Engineer: The target is a CdiI immunity protein domain-containing protein from Actinomycetes, possibly just one domain of it: MTADPRAELLAVFDDLRALLSQPDNDFSWSSWFGADDALAEVDEISAAIRAARTAADLPKFEIRSLFVPTGPVQEVSLSSGWGARFLTLADRCDAALEATS

The starting binder is a nanobody, numbered sequentially along the chain: QVQLQESGGGLVQAGGSLRLSCAASERTSSIQAVGWFRQAPGREREFLAQINYVLNRAYYAESVKDRTTISRDNAKNTVYLEMNNLNADDTGIYFCAAKLIPEGPGEPAPIYWGQGTQVTVSS

Modelled complex:
Amino acid sequence: MTADPRAELLAVFDDLRALLSQPDNDFSWSSWFGADDALAEVDEISAAIRAARTAADLPKFEIRSLFVPTGPVQEVSLSSGWGARFLTLADRCDAALEATS
Amino acid sequence: QVQLQESGGGLVQAGGSLRLSCAASERTSSIQAVGWFRQAPGREREFLAQINYVLNRAYYAESVKDRTTISRDNAKNTVYLEMNNLNADDTGIYFCAAKLIPEGPGEPAPIYWGQGTQVTVSS
């Protein structure tokens, strides 16, 4: 059990950032133009997670929008060959968000 | 097919500001994101900012986020880039690009680039 859901969300986003930073990702199927675009979005959301003082302050809509089925992370993961890692990240993300409610 | 036309480039004094426009040829709502990029002489094209139409959110490259704003005017089918406190390193060709919603399952999201507009910062 995660004692601090915010810390777990940040860990998920750190792992996501590492995957999106890999040089051979294919962004053609996503809304992103490339890695720098994707990382700008991930980093903005990570900053909002760090700034949250309570569960109500978490950017839950933005987080869910990233990990939704057919969302931009899943699209990149499938076209770039790390779909299994996406599924693990999404499960961790969902669990952390559920722990905040 | 979407055509993009940048305008607003030219000569700007150091410390000044720019406002670029990216006008789309059609009113169509197939666009899901618009981005601004630049290319300085001898360098690779650099991402500056993106506005996501689905989320209605703007995202910025860290190097410029403190002085840059991307915005859209749906009535004019135009996206703007504003950048303040310009310096010589901001000189380059500025491009906009649009990512469209894929036309069908299993198809990539189409991308269209503008021709670019030159911005030159002098001291």

Analyst: Every structure and binding effect discussed here is a computed prediction, not a measurement.

Engineer: The binder's Lys99, in CDR3, hydrogen-bonds to the backbone of target Phe27, Ser30 and Trp32 and rests against Phe33. Is Lys99Ser a neutral change for binding?

Analyst: No, it's predicted to be highly detrimental, so the starting design remains the current lead. No reliable bound structure emerges. Serine is probably too short to reach that loop's backbone.

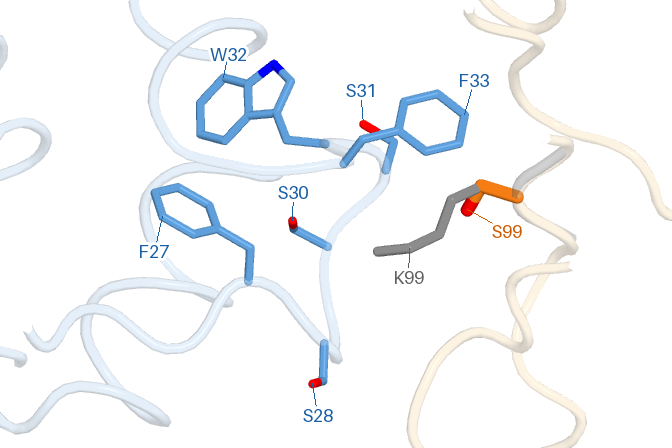
Lys99Ser overlaid on the earlier pose by target Phe27, Ser30, Trp32 and Phe33, with the old side chain gray, the new one orange and target residues blue. Only one of the repeated predictions is pictured each time, with dashes for its possible hydrogen bonds; a bond that most other predictions lack is treated as absent in the text.

Engineer: Binder Val34 grazes target Phe33, and binder Ile111 packs against it. Would a variant with Val34Tyr and Ile111Thr lose grip?

Analyst: Yes, its predicted grip loosens greatly, and we keep neither change. Its placement is uncertain. Threonine may give the ring less hydrophobic cover, or tyrosine may crowd the fold.

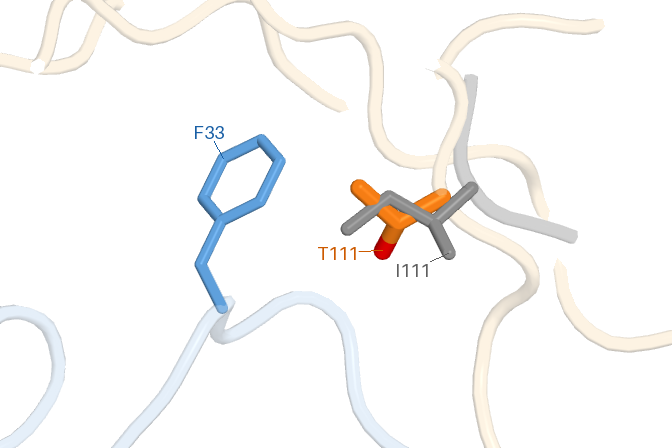
Ile111Thr, superimposed on the earlier pose, beside target Phe33.

Engineer: Binder Tyr59, in CDR2, lies against Ala40, Glu41 and Glu44 on a target helix, while Pro108, in CDR3, contacts target Ser28. Say we introduce Tyr59His and Pro108Ala. Gain, loss or no real change?

Analyst: A predicted gain, and this becomes the current lead. His59 hydrogen-bonds to target Asp37, through both backbone and side chain, and to Glu41. Ala108 still touches target Ser28, and binder Arg57 switches its salt bridge from target Glu62 to Glu41. A compact polar ring plausibly suits this acidic helix, though this design alone can't divide the credit.

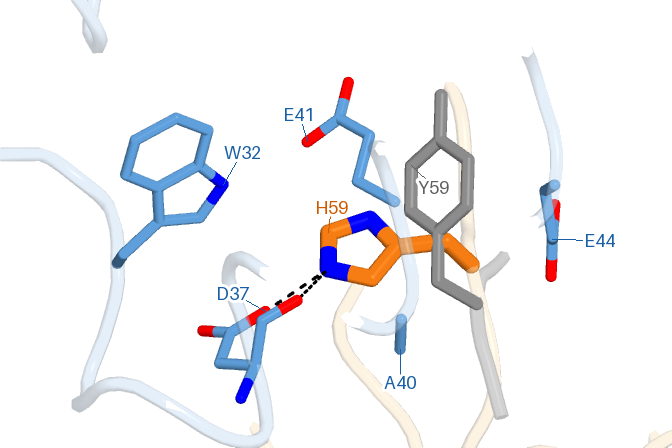
Tyr59His with target Asp37, Ala40, Glu41 and Glu44.

Engineer: How would binding shift if that histidine, bonded to target Asp37 and Glu41, were replaced through His59Arg?

Analyst: It's expected to weaken sharply, so histidine stays. There's no dependable pose to inspect. Positive charge alone seems insufficient here, and arginine may be too long for the same hydrogen bonds.

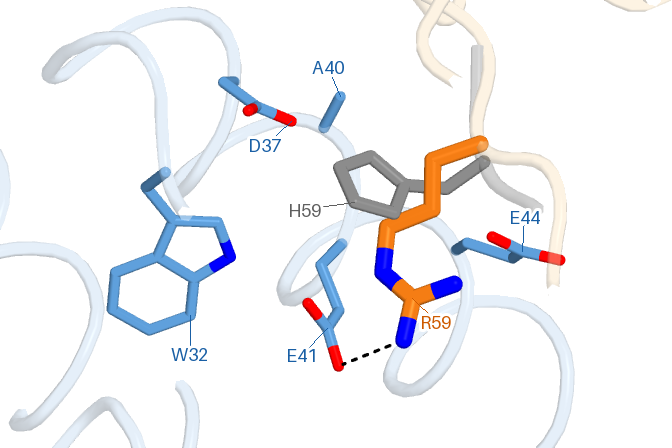
His59Arg with target Asp37, Ala40, Glu41 and Glu44.

Engineer: Binder Ala109, in CDR3, shares a backbone-to-backbone hydrogen bond with target Ser28. What is the net effect of Ala109Arg?

Analyst: A net gain in predicted binding, so it joins the current lead. Arg109 keeps that bond, adds one to the backbone of target Trp29, lies against Trp29 and Ser30, and forms a salt bridge with target Glu75. Its length probably lets it cover surface that alanine can't reach.

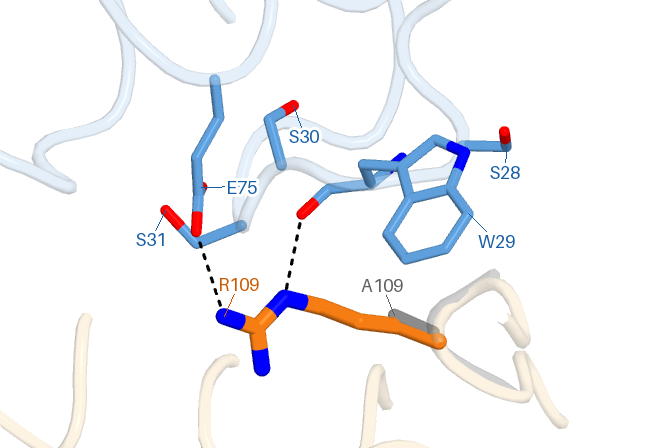
Ala109Arg with target Ser28, Trp29, Ser30 and Glu75.

Engineer: Binder Asn52, in CDR2, only brushes target Ser31, as Gly106, in CDR3, does target Trp29. Are Asn52Phe and Gly106Tyr neutral together?

Analyst: No, they're computed to be very harmful, and both are dropped. No convincing complex is found. The rings may lack room, or CDR3 may need glycine's flexibility.

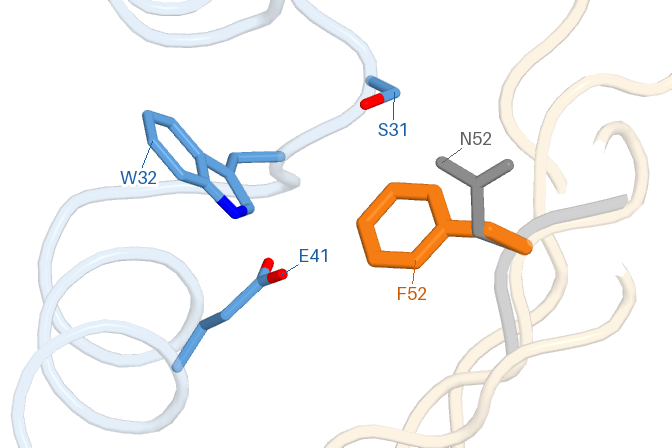
Asn52Phe, placed on the earlier pose, near target Ser31, Trp32 and Glu41.

Engineer: In CDR3, Ala97 contacts target Phe33 and Ala108 contacts target Ser28. Would Ala97Ile with Ala108Asp loosen the binder's grip?

Analyst: Yes, considerably, by the prediction, so the current lead stands. Ile97 still meets target Phe33, but binder Ile111 no longer does. Asp108 only skims target Trp29, and binder Arg109 loses its backbone bond to target Ser28. Either the bulk or the charge could be displacing CDR3.

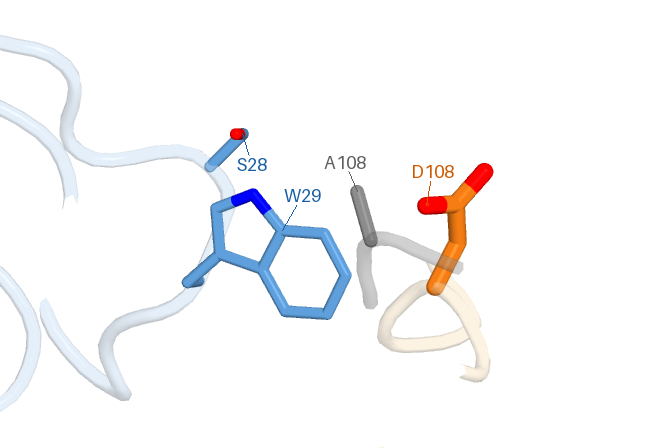
Ala108Asp beside target Ser28 and Trp29.

Engineer: In the current lead's CDR1, Gln32 has no lasting target contact, and Ala33 lightly touches target Ser31 and Phe33. Say we make Gln32Gly and Ala33Asn. Gain, loss or neither?

Analyst: A modelled gain, and both carry forward. Asn33 settles against target Ser31 and Phe33, while Gly32 makes no steady contact. The backbone of binder Gly106 gains a hydrogen bond to target Trp29, though Arg109 loses its own to that residue. Asparagine may fill a gap, or glycine may let the loop adjust.

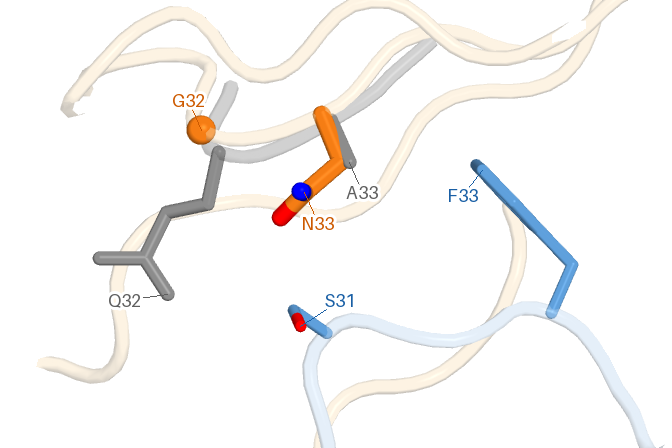
Ala33Asn and Gln32Gly with target Ser31 and Phe33.

Engineer: Binder Ala97 sits against target Phe33, and binder Arg109 runs along target Ser28, Trp29 and Ser30. How would binding shift with Ala97Tyr and Arg109Gln?

Analyst: It's predicted to weaken greatly, and neither is kept. The bound arrangement is unresolved. Tyrosine could crowd target Phe33, and glutamine could cover less of the loop.

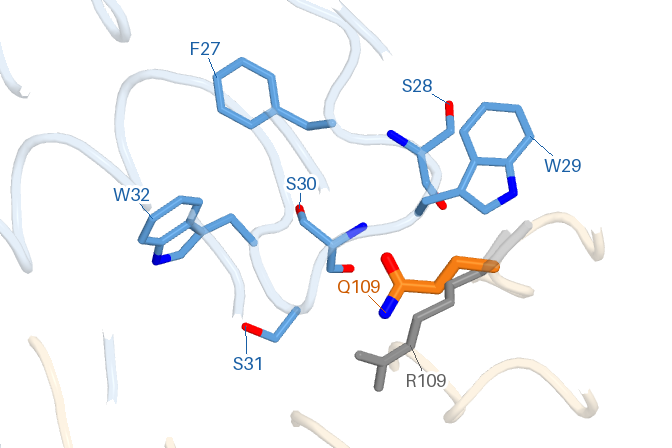
Arg109Gln, overlaid on the earlier pose, with target Ser28, Trp29 and Ser30.

Engineer: Binder Gly35, in CDR1, just reaches target Phe33, while binder Lys99 holds the target loop's backbone. What is the net effect of Gly35Ser with Lys99Gln?

Analyst: A large predicted loss, leaving the current lead in place. No trustworthy pose results. Glutamine lacks the charged amine that can gather several backbone carbonyls, which may explain it, although serine could contribute.

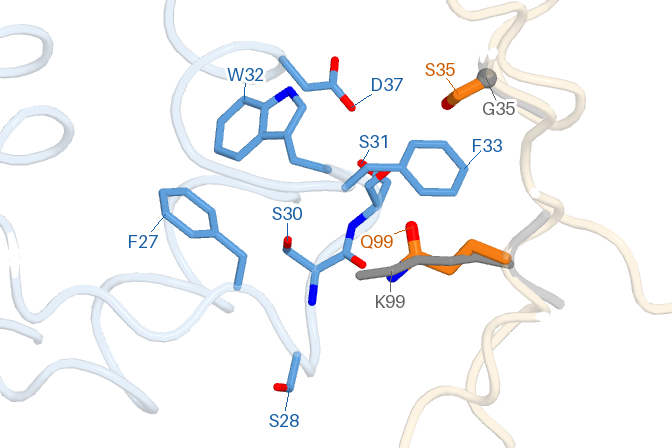
Lys99Gln and Gly35Ser, set on the earlier pose, with target Phe27, Ser30, Trp32, Phe33 and Asp37.

Engineer: Binder His59 now hydrogen-bonds to target Asp37 and leans on Ala40 and Glu41. Is the reversal, His59Tyr, neutral?

Analyst: No, it's predicted to be strongly detrimental, so histidine remains. Tyrosine lies against target Ala40, Glu41 and Glu44 but makes no bonds to Asp37. Hydrogen bonds from binder Gln50 to target Ser31 and from binder Tyr60 to target Glu44 also disappear. This single change suggests that histidine itself matters, probably through its fit with target Asp37.

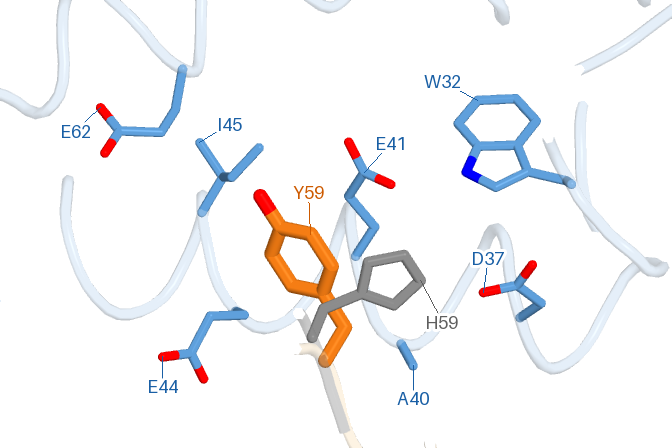
His59Tyr with target Asp37, Ala40, Glu41 and Glu44.

Engineer: Binder Glu107, in CDR3, grazes target Trp29. If Glu107Arg accompanied His59Tyr, again replacing the partner of target Asp37, would the binder lose grip?

Analyst: Yes, its expected grip loosens, and the current lead is unchanged. Arg107 hardly touches target Trp29 either, and Tyr59 again lacks the bonds to target Asp37. Binder Lys65 gains a salt bridge with target Glu44. The loss is milder than with His59Tyr alone, but Arg107's own contacts don't explain why.

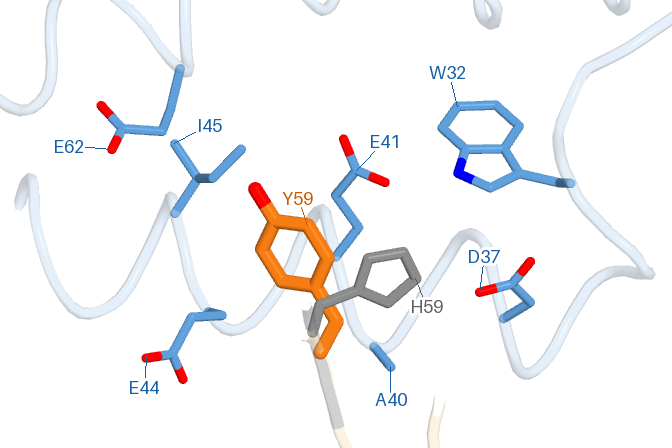
His59Tyr among target Trp32, Asp37, Ala40, Glu41 and Glu44.

Engineer: Binder Gln50, in CDR2, hydrogen-bonds to target Asp37 and the Ser31 backbone. Like binder Lys99, with its bonds to the loop backbone, it also touches target Phe33. Say we engineer Gln50Ala and Lys99Met. Gain, loss or no real change?

Analyst: A heavy computed loss, so both are set aside. Ala50 still contacts target Phe33, and Met99 lies along target Ser31, Trp32 and Phe33, but the hydrogen bonds at both positions vanish. Nonpolar contact apparently can't replace them.

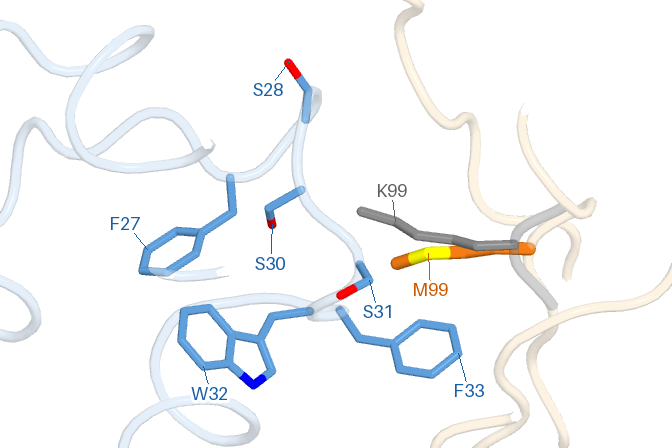
Lys99Met with target Phe27, Ser30, Ser31, Trp32 and Phe33.

Engineer: Binder Arg109 pairs its backbone with target Ser28 and covers Trp29 and Ser30. How would binding shift with Arg109Gly?

Analyst: It's expected to fall steeply, and arginine stays. The variant has no clear position on the target. Glycine removes the side-chain packing and may make this stretch too mobile for backbone pairing.

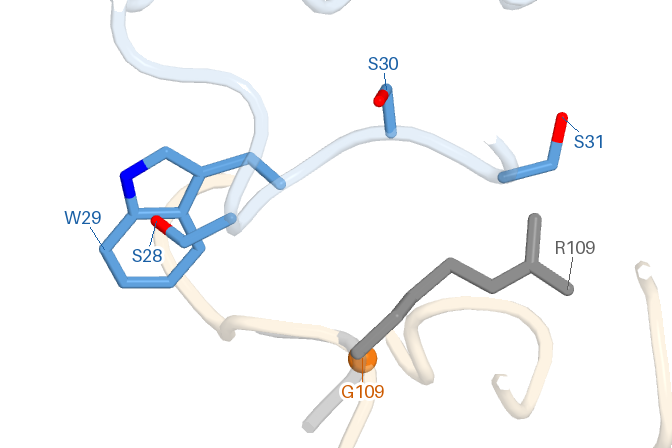
Arg109Gly with target Ser28, Trp29, Ser30 and Ser31.

Engineer: Binder Ala98, in CDR3, has only marginal contact with target Phe33. What is the net effect of Ala98Leu plus Arg109Leu, at that same site over target Trp29 and Ser30?

Analyst: A large net loss in modelled binding, and neither carries forward. Leu109 keeps the bond to target Ser28 and contact with Trp29, but misses Ser30. Leu98 stays marginal, and binder Gly106 loses its bond to target Trp29. Arginine's reach and polarity may matter, or Leu98 may disturb the base of CDR3.

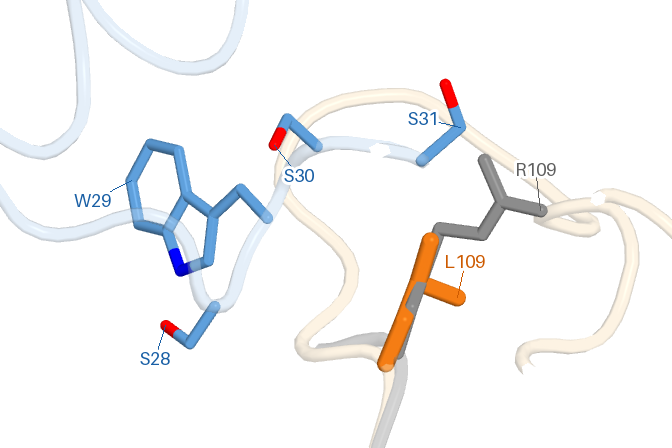
Arg109Leu beside target Ser28, Trp29, Ser30 and Ser31.

Engineer: Binder Gly35 scarcely meets target Phe33. Is Gly35Trp neutral?

Analyst: No, it's predicted to be severely detrimental, so glycine is retained. No credible pose appears. There is probably no room for so large a ring where target Phe33 sits.

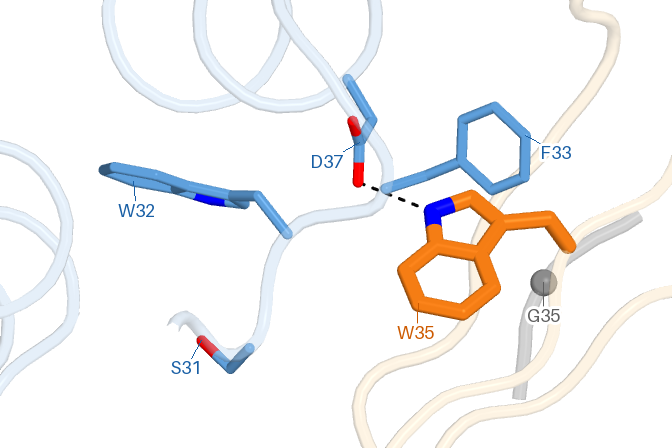
Gly35Trp with target Ser31, Trp32, Phe33 and Asp37.

Engineer: Binder Asn33 rests on target Ser31 and Phe33, the ring that binder Gly35 brushes. Would Asn33Ala with Gly35Lys cost grip?

Analyst: Yes, the predicted grip is far looser, and the current lead holds. The complex is too uncertain to give contacts. Alanine may give up packing, while lysine may force bulk and charge into a tight space.

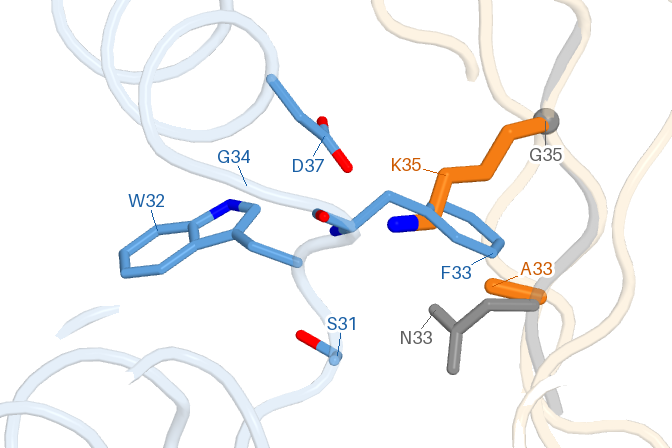
Gly35Lys and Asn33Ala, superimposed on the earlier pose, with target Ser31, Phe33 and Asp37.

Engineer: How would binding shift with Lys99Arg, where the binder's lysine bonds to the backbone of target Phe27, Ser30 and Trp32 and touches Phe33?

Analyst: It's computed to weaken greatly, so lysine stays. Arg99 still touches target Phe33 but bonds to the backbone of Phe27 and Ser28, giving up Ser30 and Trp32. Binder Gly106 also loses its bond to target Trp29. With the charge preserved, the likely issue is shape: lysine's compact tip seems to fit this loop better than arginine's broad, flat one.

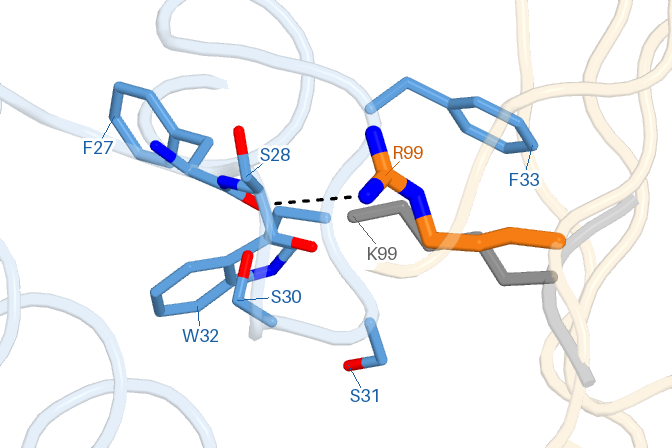
Lys99Arg with target Phe27, Ser28, Ser30, Trp32 and Phe33.

Engineer: Which design is best overall?

Analyst: The one carrying Gln32Gly, Ala33Asn, Tyr59His, Pro108Ala and Ala109Arg. It is predicted to bind far better than the start, with a confidently modelled interface: QVQLQESGGGLVQAGGSLRLSCAASERTSSIGNVGWFRQAPGREREFLAQINYVLNRAHYAESVKDRTTISRDNAKNTVYLEMNNLNADDTGIYFCAAKLIPEGPGEARPIYWGQGTQVTVSS

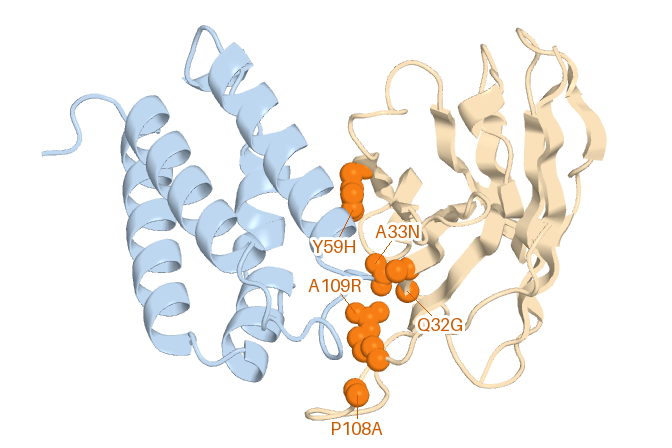
The whole final complex, with the target pale blue, the binder pale orange and side chains that differ from the start as orange spheres.

Engineer: What does this target want from a binder?

Analyst: The predictions favor well-placed hydrogen bonds to the target loop from Phe27 to Phe33 and to the neighboring acidic helix. On the loop, they favor lysine at binder position 99 to hold the backbone, and a long arginine at 109 over target Trp29 and Ser30. That arginine's salt bridge to target Glu75 comes and goes, so its packing looks more dependable. On the helix, they favor histidine at binder position 59, bonded to target Asp37, with binder Gln50 and Phe47 alongside.

Target Phe33 is surrounded by binder Asn33, Phe37, Gln50, Ala97, Lys99 and Ile111, and seems to need both cover and room. The predictions favor keeping binder positions 35 and 97 small, though much of the evidence around this ring comes from paired changes. They disfavor adding bulk there, trading hydrogen bonds for nonpolar contact, and assuming that any positive side chain will serve at binder positions 59 or 99.